The starting design is a 124-residue nanobody directed at a DUF1697 domain-containing protein from Nocardioides. All structures and outcomes described here are computational predictions of the interface, not measurements.

Target sequence: MSRTTQRYVALLRGINVGGNNKIVMKELAEAFRQAGYADVSTYINSGNLFFSADAPPTPEAVEAVIAEAFGLDIAVLIRSRDEIAEVIERAPKELDDPAVRPDVWFLRPSLSPESALAAMPEPHPEVDRIWTGPGVLYTTRVAELASKSRLTKAVGTKVYKEMSVRNWNTTRKLLALLTTP

Starting nanobody sequence: QVQLQESGGGLEQAGDSLRLSCAASGLTLSDEDMGWFRQAPGKEREFVAYISSNGRSTYYTNSVKGRFTISRDNAKNTVYLQMNSLKPEDTAVYYCARYNGLSDPDDEGNYDYWGQGTQVTVSS

Modelled complex:
């Protein structure tokens, strides 16, 4: 384990959606390099920003760079490599089932997994499953029955605004990108 | 078994229009959010457009906004992509897919049941 520098991912919420909060990923990366962040990269337009640091920045520090560069108030969640690794290690084995659509719901620090679970719609008994995890919820929906899922009712709610959702494949890709510069 | 089949591709000249269709079998499109992606030679597949199941929410990549329109005809179980003011940069294989995610509609990992694709070629 390196003791001087670690990698982090900032999960941006609600960028490049419906023509709102438009941010070009190349410009995002450059803004952070100019702000002094090291080893900056991005992954897909949904806003996964990677960097190296000696200590995790606050979400507010990251949000301030975005506000200065783009004039936008974008909420972020920050996770270290080790935190993403723990999310993956503790994930239910059901997320690997090819018959389901698996997602990871990353929670802001003030929202406990238990409180997030209580605020979620009641899962459809034949379609949806929900588990709590370290700063996350894990969900699956039976792929062939996904249109009957009740989890989609969470989208656009107040509690959903305190979450950043990434599918399981993307979540695993985050760890790969966090492991190498 | 769910199948999506794109059609309507062809050779066009810059400035022309073309309408692509995505027909579904084994899947009722009135229950589904749908998207179009494209892949140019030597490039990664990129998001083009998304439409919600009720048609009220649409989203487009910036390079096609104002030129392309995604639509649906649920009675025909079909989604369309109307492509106006075509440019050589629009040359690609176009794919439709079902959005099955809980997050950003431009993330191809949130889509399944990919069609086989239809070639669109735009000459200058």
């Amino acid at each position: 384990m390196s003791r001087t520098t670690q990698r982090y991912v900032a999960l941006l919420r609600g960028i490049n959606v419906g023509g709102n909060n438009k941010i070009v990923m190349k410009e995002l990366a450059e803004a952070f390099r100019q702000a002094g962040y090291a080893d900056v990269s991005t992954y897909i337009n949904s806003g996964n920003l990677f960097f190296s640091a000696d200590a995790p920045p606050t979400p507010e520090a990251v949000e301030a760079v975005i506000a200065e560069a783009f004039g936008l108030d974008i909420a972020v969640l920050i996770r270290s490599r080790d935190e993403i690794a723990e999310v993956i290690e503790r994930a239910p084995k059901e997320l690997d089932d090819p018959a389901v659509r698996p997602d990871v719901w990353f929670l802001r620090p003030s929202l406990s997994p238990e409180s997030a679970l209580a605020a979620m719609p009641e899962p459809h008994p034949e379609v949806d499953r929900i588990w709590t995890g370290p700063g996350v919820l894990y969900t699956t929906r039976v792929a062939e029955l996904a249109s009957k899922s009740r989890l989609t009712k969470a989208v656009g709610t107040k509690v959903y605004k305190e979450m950043s959702v990434r599918n399981w494949n993307t979540t695993r890709k985050l760890l790969a990108l966090l492991t190498t510069p | 078994q769910v199948q999506l089949q794109e059609s309507g591709g062809g050779l066009e000249q810059a400035g022309d229009s073309l309408r692509l269709s995505c027909a579904a079998s084994g899947l009722t499109l009135s229950d589904e959010d749908m998207g179009w992606f494209r892949q140019a030679p030597g490039k990664e597949r990129e998001f083009v457009a998304y439409i919600s199941s009720n048609g009220r929410s649409t989203y487009y990549t910036n390079s096609v906004k104002g030129r392309f329109t995604i639509s649906r005809d649920n009675a025909k179980n079909t989604v369309y992509l109307q492509m106006n003011s075509l440019k050589p940069e629009d040359t690609a294989v176009y794919y439709c897919a079902r959005y099955n995610g809980l997050s950003d509609p431009d993330d191809e990992g949130n889509y399944d049941y990919w069609g086989q694709g239809t070639q669109v070629t735009v000459s200058s």

Residues are numbered sequentially along each chain, not by an antibody scheme. The binder engages mainly through CDR3. Its L102 lies among target D103, W105, R141 and T152, while its S103, D104, D106 and D107 meet target V165, S46, N45 and I44, respectively. Binder N100, G109 and N110 add hydrogen bonds, and Y59 in CDR2 reaches target N16. This design is the first lead.

## Design 1: N100A

Put simply, N100A leaves predicted binding about as tight as before. The CDR3 asparagine hydrogen-bonds to target R141 through its backbone, so alanine keeps that bond, and it also touches target R101. The amide appears dispensable, but the lead stays unchanged.

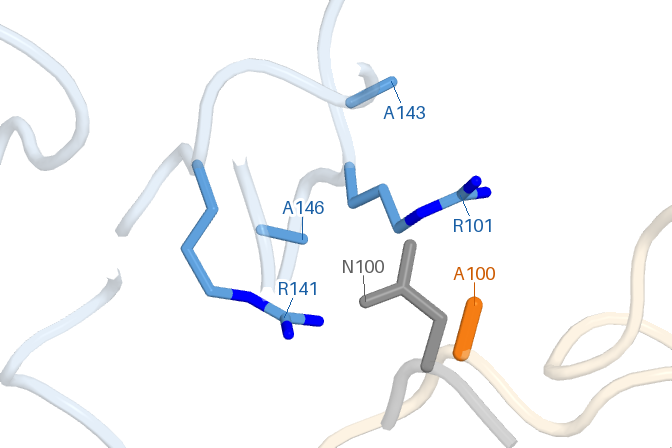
N100A near target R101 and R141, with the old side chain gray, the new one orange and target residues blue. Here and below, any dashes link polar atoms that lie close in one sampled model; the description keeps to bonds found in a majority of the models.

## Design 2: D107S

For D107S, the model expects binding to fall. The aspartate rests against target I44 and hydrogen-bonds to T170. Serine cannot be placed reliably and may be too short to do both.

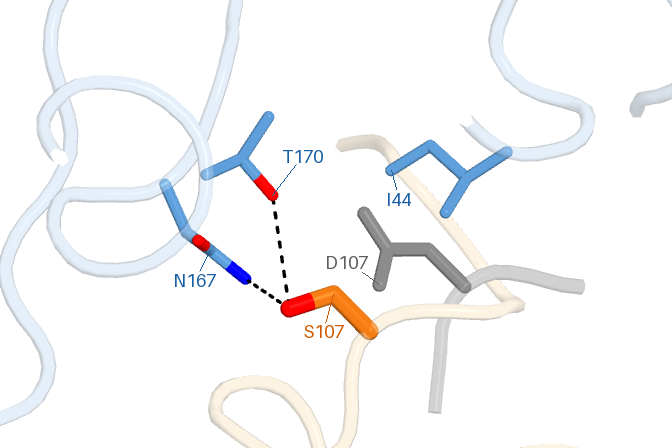
D107S beside target I44, N167 and T170.

## Design 3: D106K

D106K renders the binder much less sticky in the prediction. The aspartate lies against target loop residue N45, whereas the lysine variant finds no dependable fit. A long, positive side chain may suit this arginine-rich face poorly.

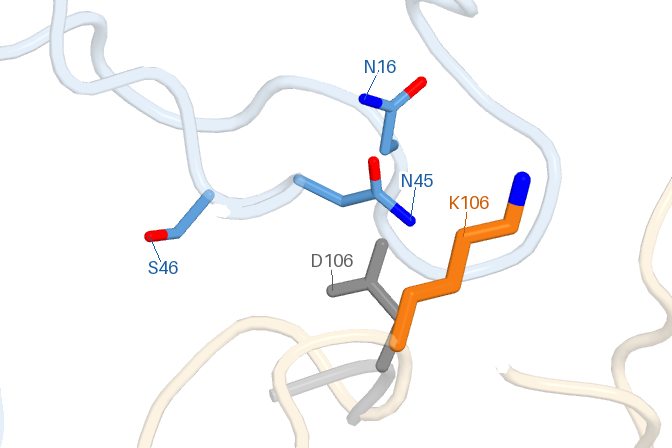
D106K beside target N16, N45 and S46.

## Design 4: L102H

Carrying L102H, the binder forms a far weaker predicted interaction than the current lead. Leucine nestles among target D103, W105, R141 and T152, with a backbone hydrogen bond to Y160. Histidine's placement is uncertain; a polar ring probably substitutes badly for aliphatic packing.

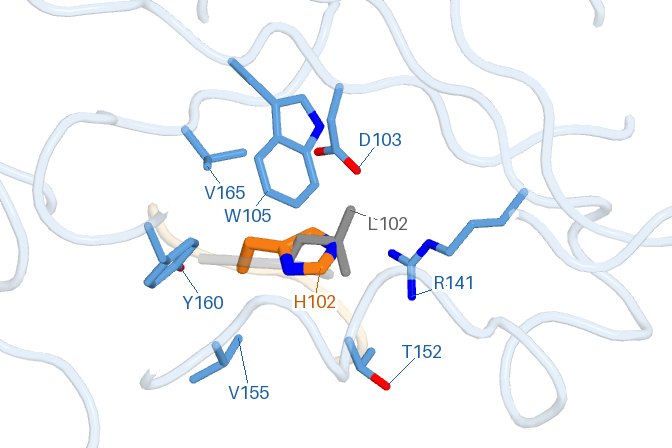
L102H amid target D103, W105, R141 and T152.

## Design 5: L102F

With L102F, recognition of the target is expected to deteriorate, though less than with histidine. Phenylalanine is hydrophobic, yet no convincing arrangement replaces leucine's contacts, suggesting that the pocket also selects for size and shape.

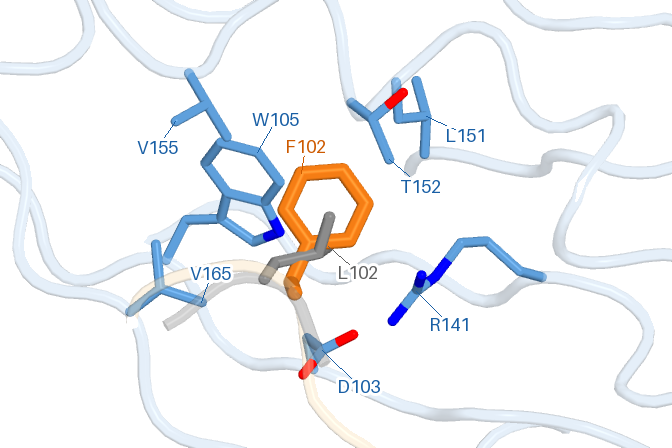
L102F amid target W105, R141, T152 and V165.

## Design 6: N100E

N100E makes the modelled binder hold the target less tightly. The original backbone bond to target R141 gives way to an unresolved binding mode. Since alanine is tolerated, glutamate's length or charge may be responsible, although the contacts do not explain why nearby arginines fail to favor it.

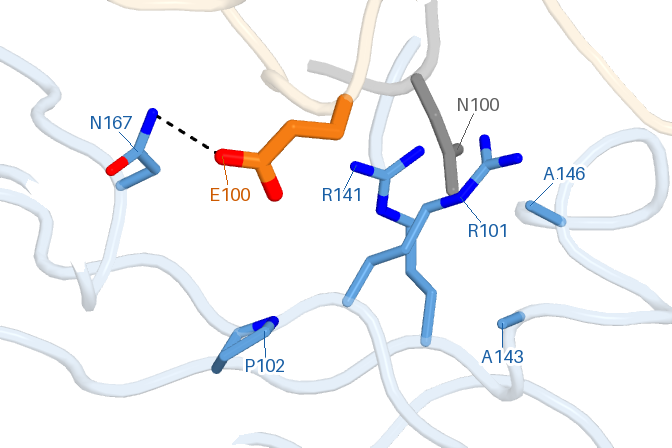
N100E near target R101, R141 and N167.

## Design 7: G109D

For G109D, predicted binding holds. Glycine's backbone hydrogen bond to target R101 is replaced by an aspartate contact with target N169. The exchange seems roughly even and is not carried forward.

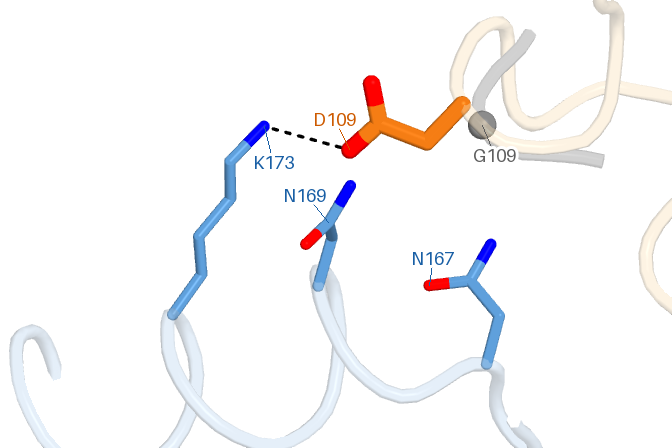
G109D near target N167, N169 and K173.

## Design 8: Y59V

Y59V leaves the modelled binder about as sticky as the current lead. The CDR2 tyrosine touches target N16 and hydrogen-bonds to its backbone; valine instead meets target V17. Binder G109 also loses its bond to target R101. The hydrophobic contact may offset these losses, and the lead retains tyrosine.

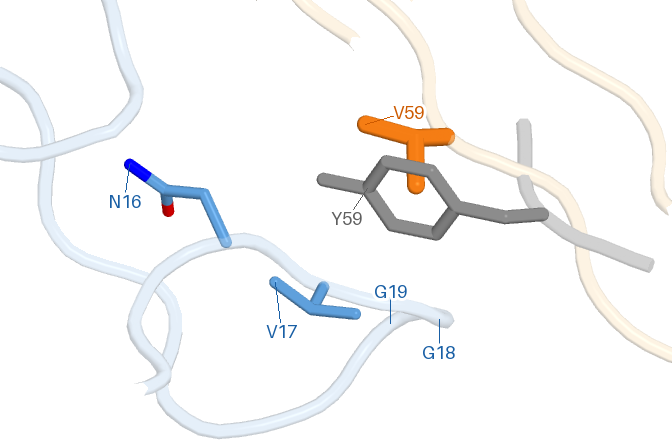
Y59V beside target N16, V17 and G18.

## Design 9: D104L

Carrying D104L, the binder is predicted to interact far more strongly than the current lead. Aspartate contacts only target S46, while leucine also lies against R166, plausibly using the nonpolar stretch of the arginine side chain. Elsewhere, binder D106 gains contact with target S46, binder N62 hydrogen-bonds to the target I23 backbone, and binder D112 forms a salt bridge with target R101. The loop may therefore seat better overall. This design becomes the lead.

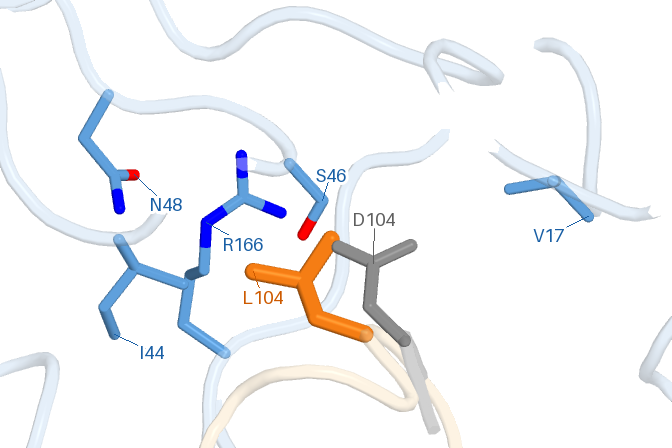
D104L among target V17, I44, S46 and R166.

## Design 10: L102I

With L102I, predicted recognition continues essentially unaltered. Isoleucine keeps target W105, R141 and the backbone bond to Y160, trading target D103 and T152 for V165. Binder T61 and D106 gain contacts with target N45 and I44, respectively, while binder N62 loses its hydrogen bond. An aliphatic residue of the same size seems acceptable, but the lead keeps leucine.

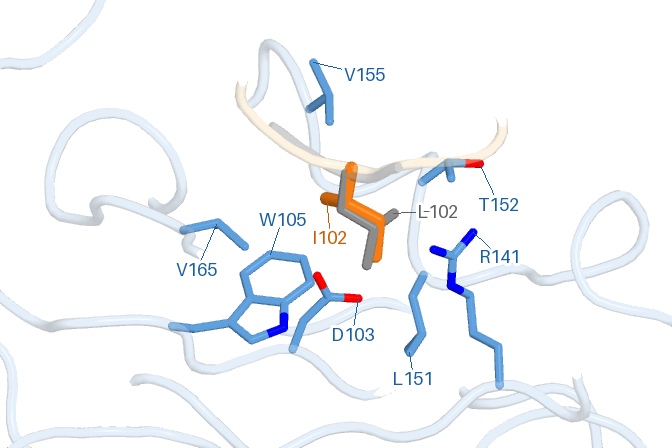
L102I amid target W105, R141 and V165.

## Design 11: G109N

Put simply, G109N makes little difference to the computed grip. In the current lead, glycine only grazes target N167. Asparagine contacts target N169, as aspartate did, again without enough benefit to be kept.

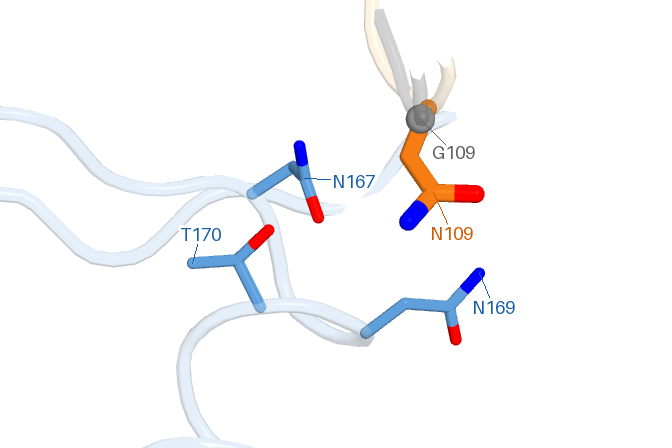
G109N near target N167, N169 and T170.

## Design 12: L104V

For L104V, the model expects binding to fall sharply. Leucine spans target S46 and R166, whereas the valine variant has no trustworthy placement. Hydrophobicity alone appears insufficient: valine is shorter and branches next to the backbone, so it may not fill the same space.

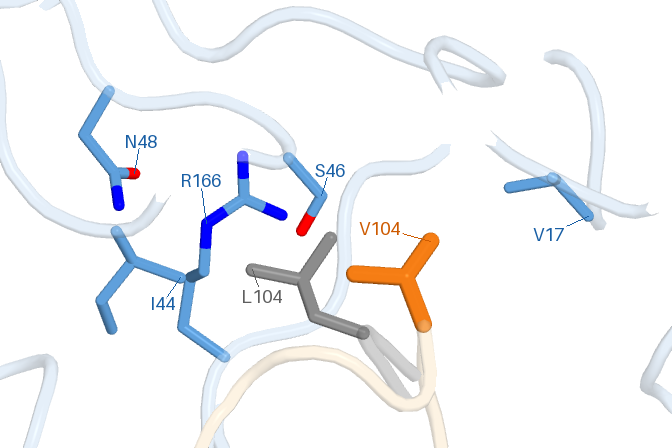
L104V, overlaid on the lead's pose, near target S46 and R166.

## Design 13: D107W

D107W renders the binder far less sticky in the model. In the current lead, aspartate touches target I44 and hydrogen-bonds to N167 and T170. Tryptophan leaves the fit unresolved. Together with the serine result, this suggests a need for a compact carboxylate.

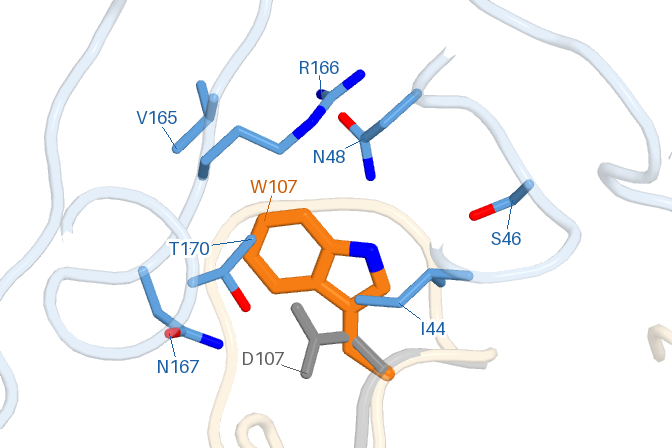
D107W, overlaid on the lead's pose, near target I44, N167 and T170.

## Design 14: G101S

Carrying G101S, the binder has a much weaker computed interaction than the current lead. Glycine merely brushes target R141, and serine yields no reliable complex, so the contacts explain little. The loop may need glycine's flexibility or its lack of a side chain.

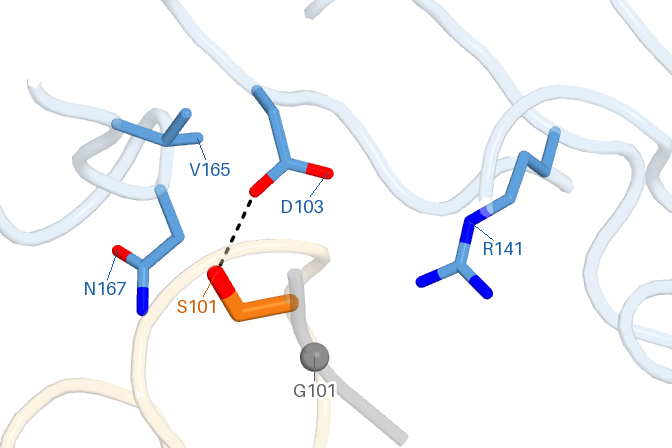
G101S near target D103, R141, V165 and N167.

## Design 15: S103D

With S103D, recognition is predicted to improve. Serine touches target V165 and hydrogen-bonds to its backbone. Aspartate preserves both interactions, adding a hydrogen bond to the target G14 backbone and a salt bridge with R166, which probably account for the gain. Binder Y59, L102 and D106 also pick up target S46, V165 and I44, respectively, while binder N62 loses its bond. S103D joins D104L in the lead.

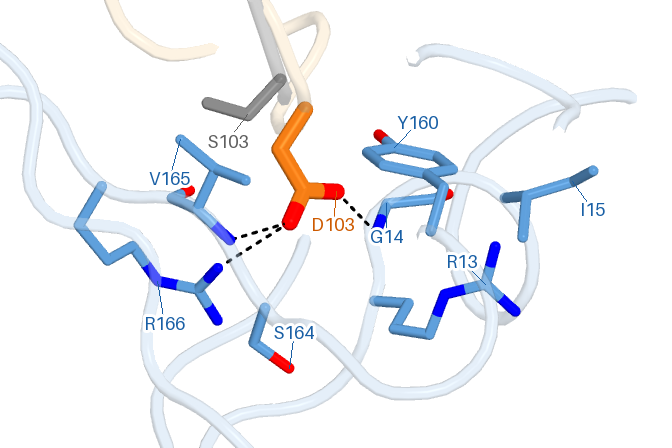
S103D among target G14, V165 and R166.

## Design 16: L102D

L102D makes the binder adhere far less tightly in the prediction. Leucine's contacts, now including target V165, have no credible counterpart in the variant. Aspartate would probably bury a charge near target D103 and W105, a cost that R141 seems unable to repay.

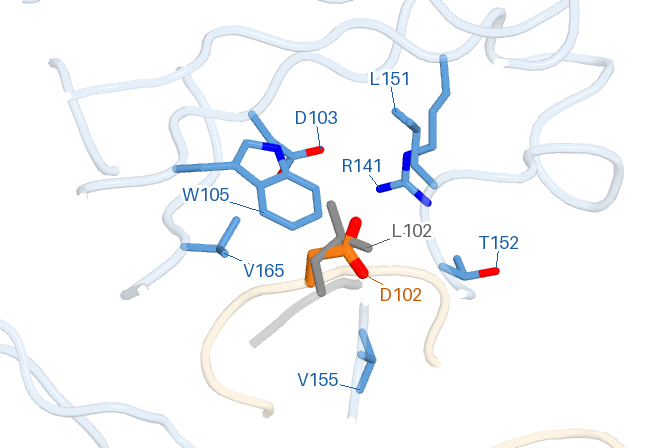
L102D, overlaid on the lead's pose, amid target D103, W105 and R141.

## Design 17: G109K

For G109K, the model expects a steep fall in binding. Glycine's backbone bonds to target R101 in the current lead, but the lysine variant cannot be positioned with confidence. Aspartate and asparagine were tolerated in earlier leads, so length or positive charge is the likely problem.

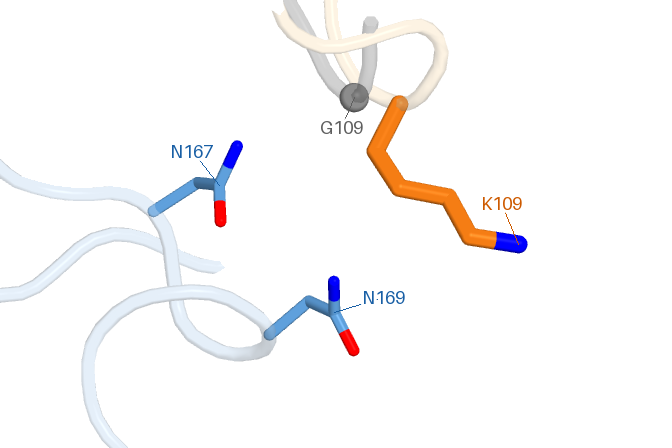
G109K near target N167 and N169.

## Design 18: L102E

L102E renders the modelled binder much less sticky. Its placement in the pocket that leucine fills, against target W105, R141 and V165, is uncertain. Glutamate's extra reach over aspartate brings no rescue, consistent with a site that disfavors negative charge.

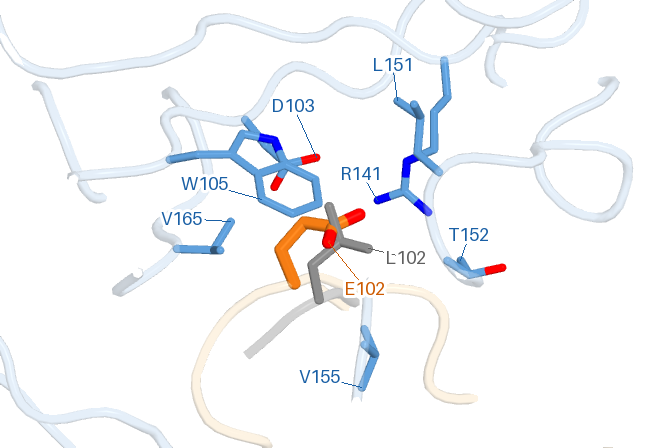
L102E, overlaid on the lead's pose, amid target D103, W105 and R141.

## The final design and the target's preferences

The best design overall is S103D/D104L, which has a confidently modelled interface and is predicted to bind far better than the start.

Final sequence: QVQLQESGGGLEQAGDSLRLSCAASGLTLSDEDMGWFRQAPGKEREFVAYISSNGRSTYYTNSVKGRFTISRDNAKNTVYLQMNSLKPEDTAVYYCARYNGLDLPDDEGNYDYWGQGTQVTVSS

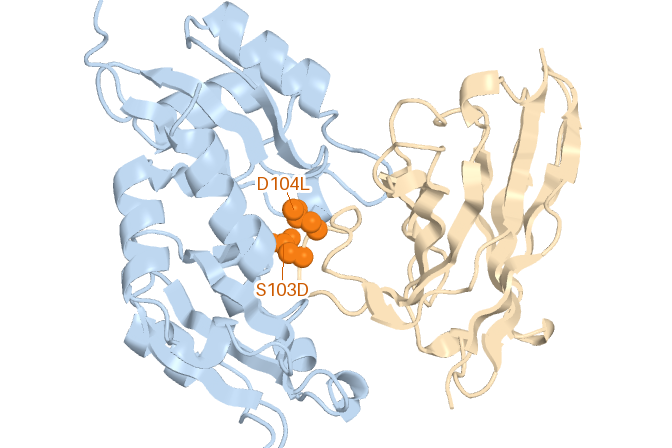
The final complex, with the target pale blue, the binder pale orange and the S103D/D104L side chains as orange spheres.

The predictions favor an interface carried by CDR3, with alternating nonpolar and acidic side chains at its center. Binder position 102 suits leucine or isoleucine against target W105, R141 and V165. Position 103 suits an aspartate that pairs with target R166 and hydrogen-bonds to the backbone of G14 and V165. Position 104 suits leucine between target S46 and R166. Aspartate is also favored at 106, along target I44, N45 and S46, and at 107, where it bonds to target N167 and T170. Glycine is preferred at 101.

Other binder positions are more forgiving in the model: 59 accepts valine, 100 accepts alanine, and 109 accepts aspartate or asparagine. The predictions argue against rings or acids at 102, valine at 104, serine or tryptophan at 107, serine at 101, glutamate at 100, and lysine at 106 or 109. Although this face of the target is rich in arginine, added negative charge is predicted to help only where it meets a well-placed partner.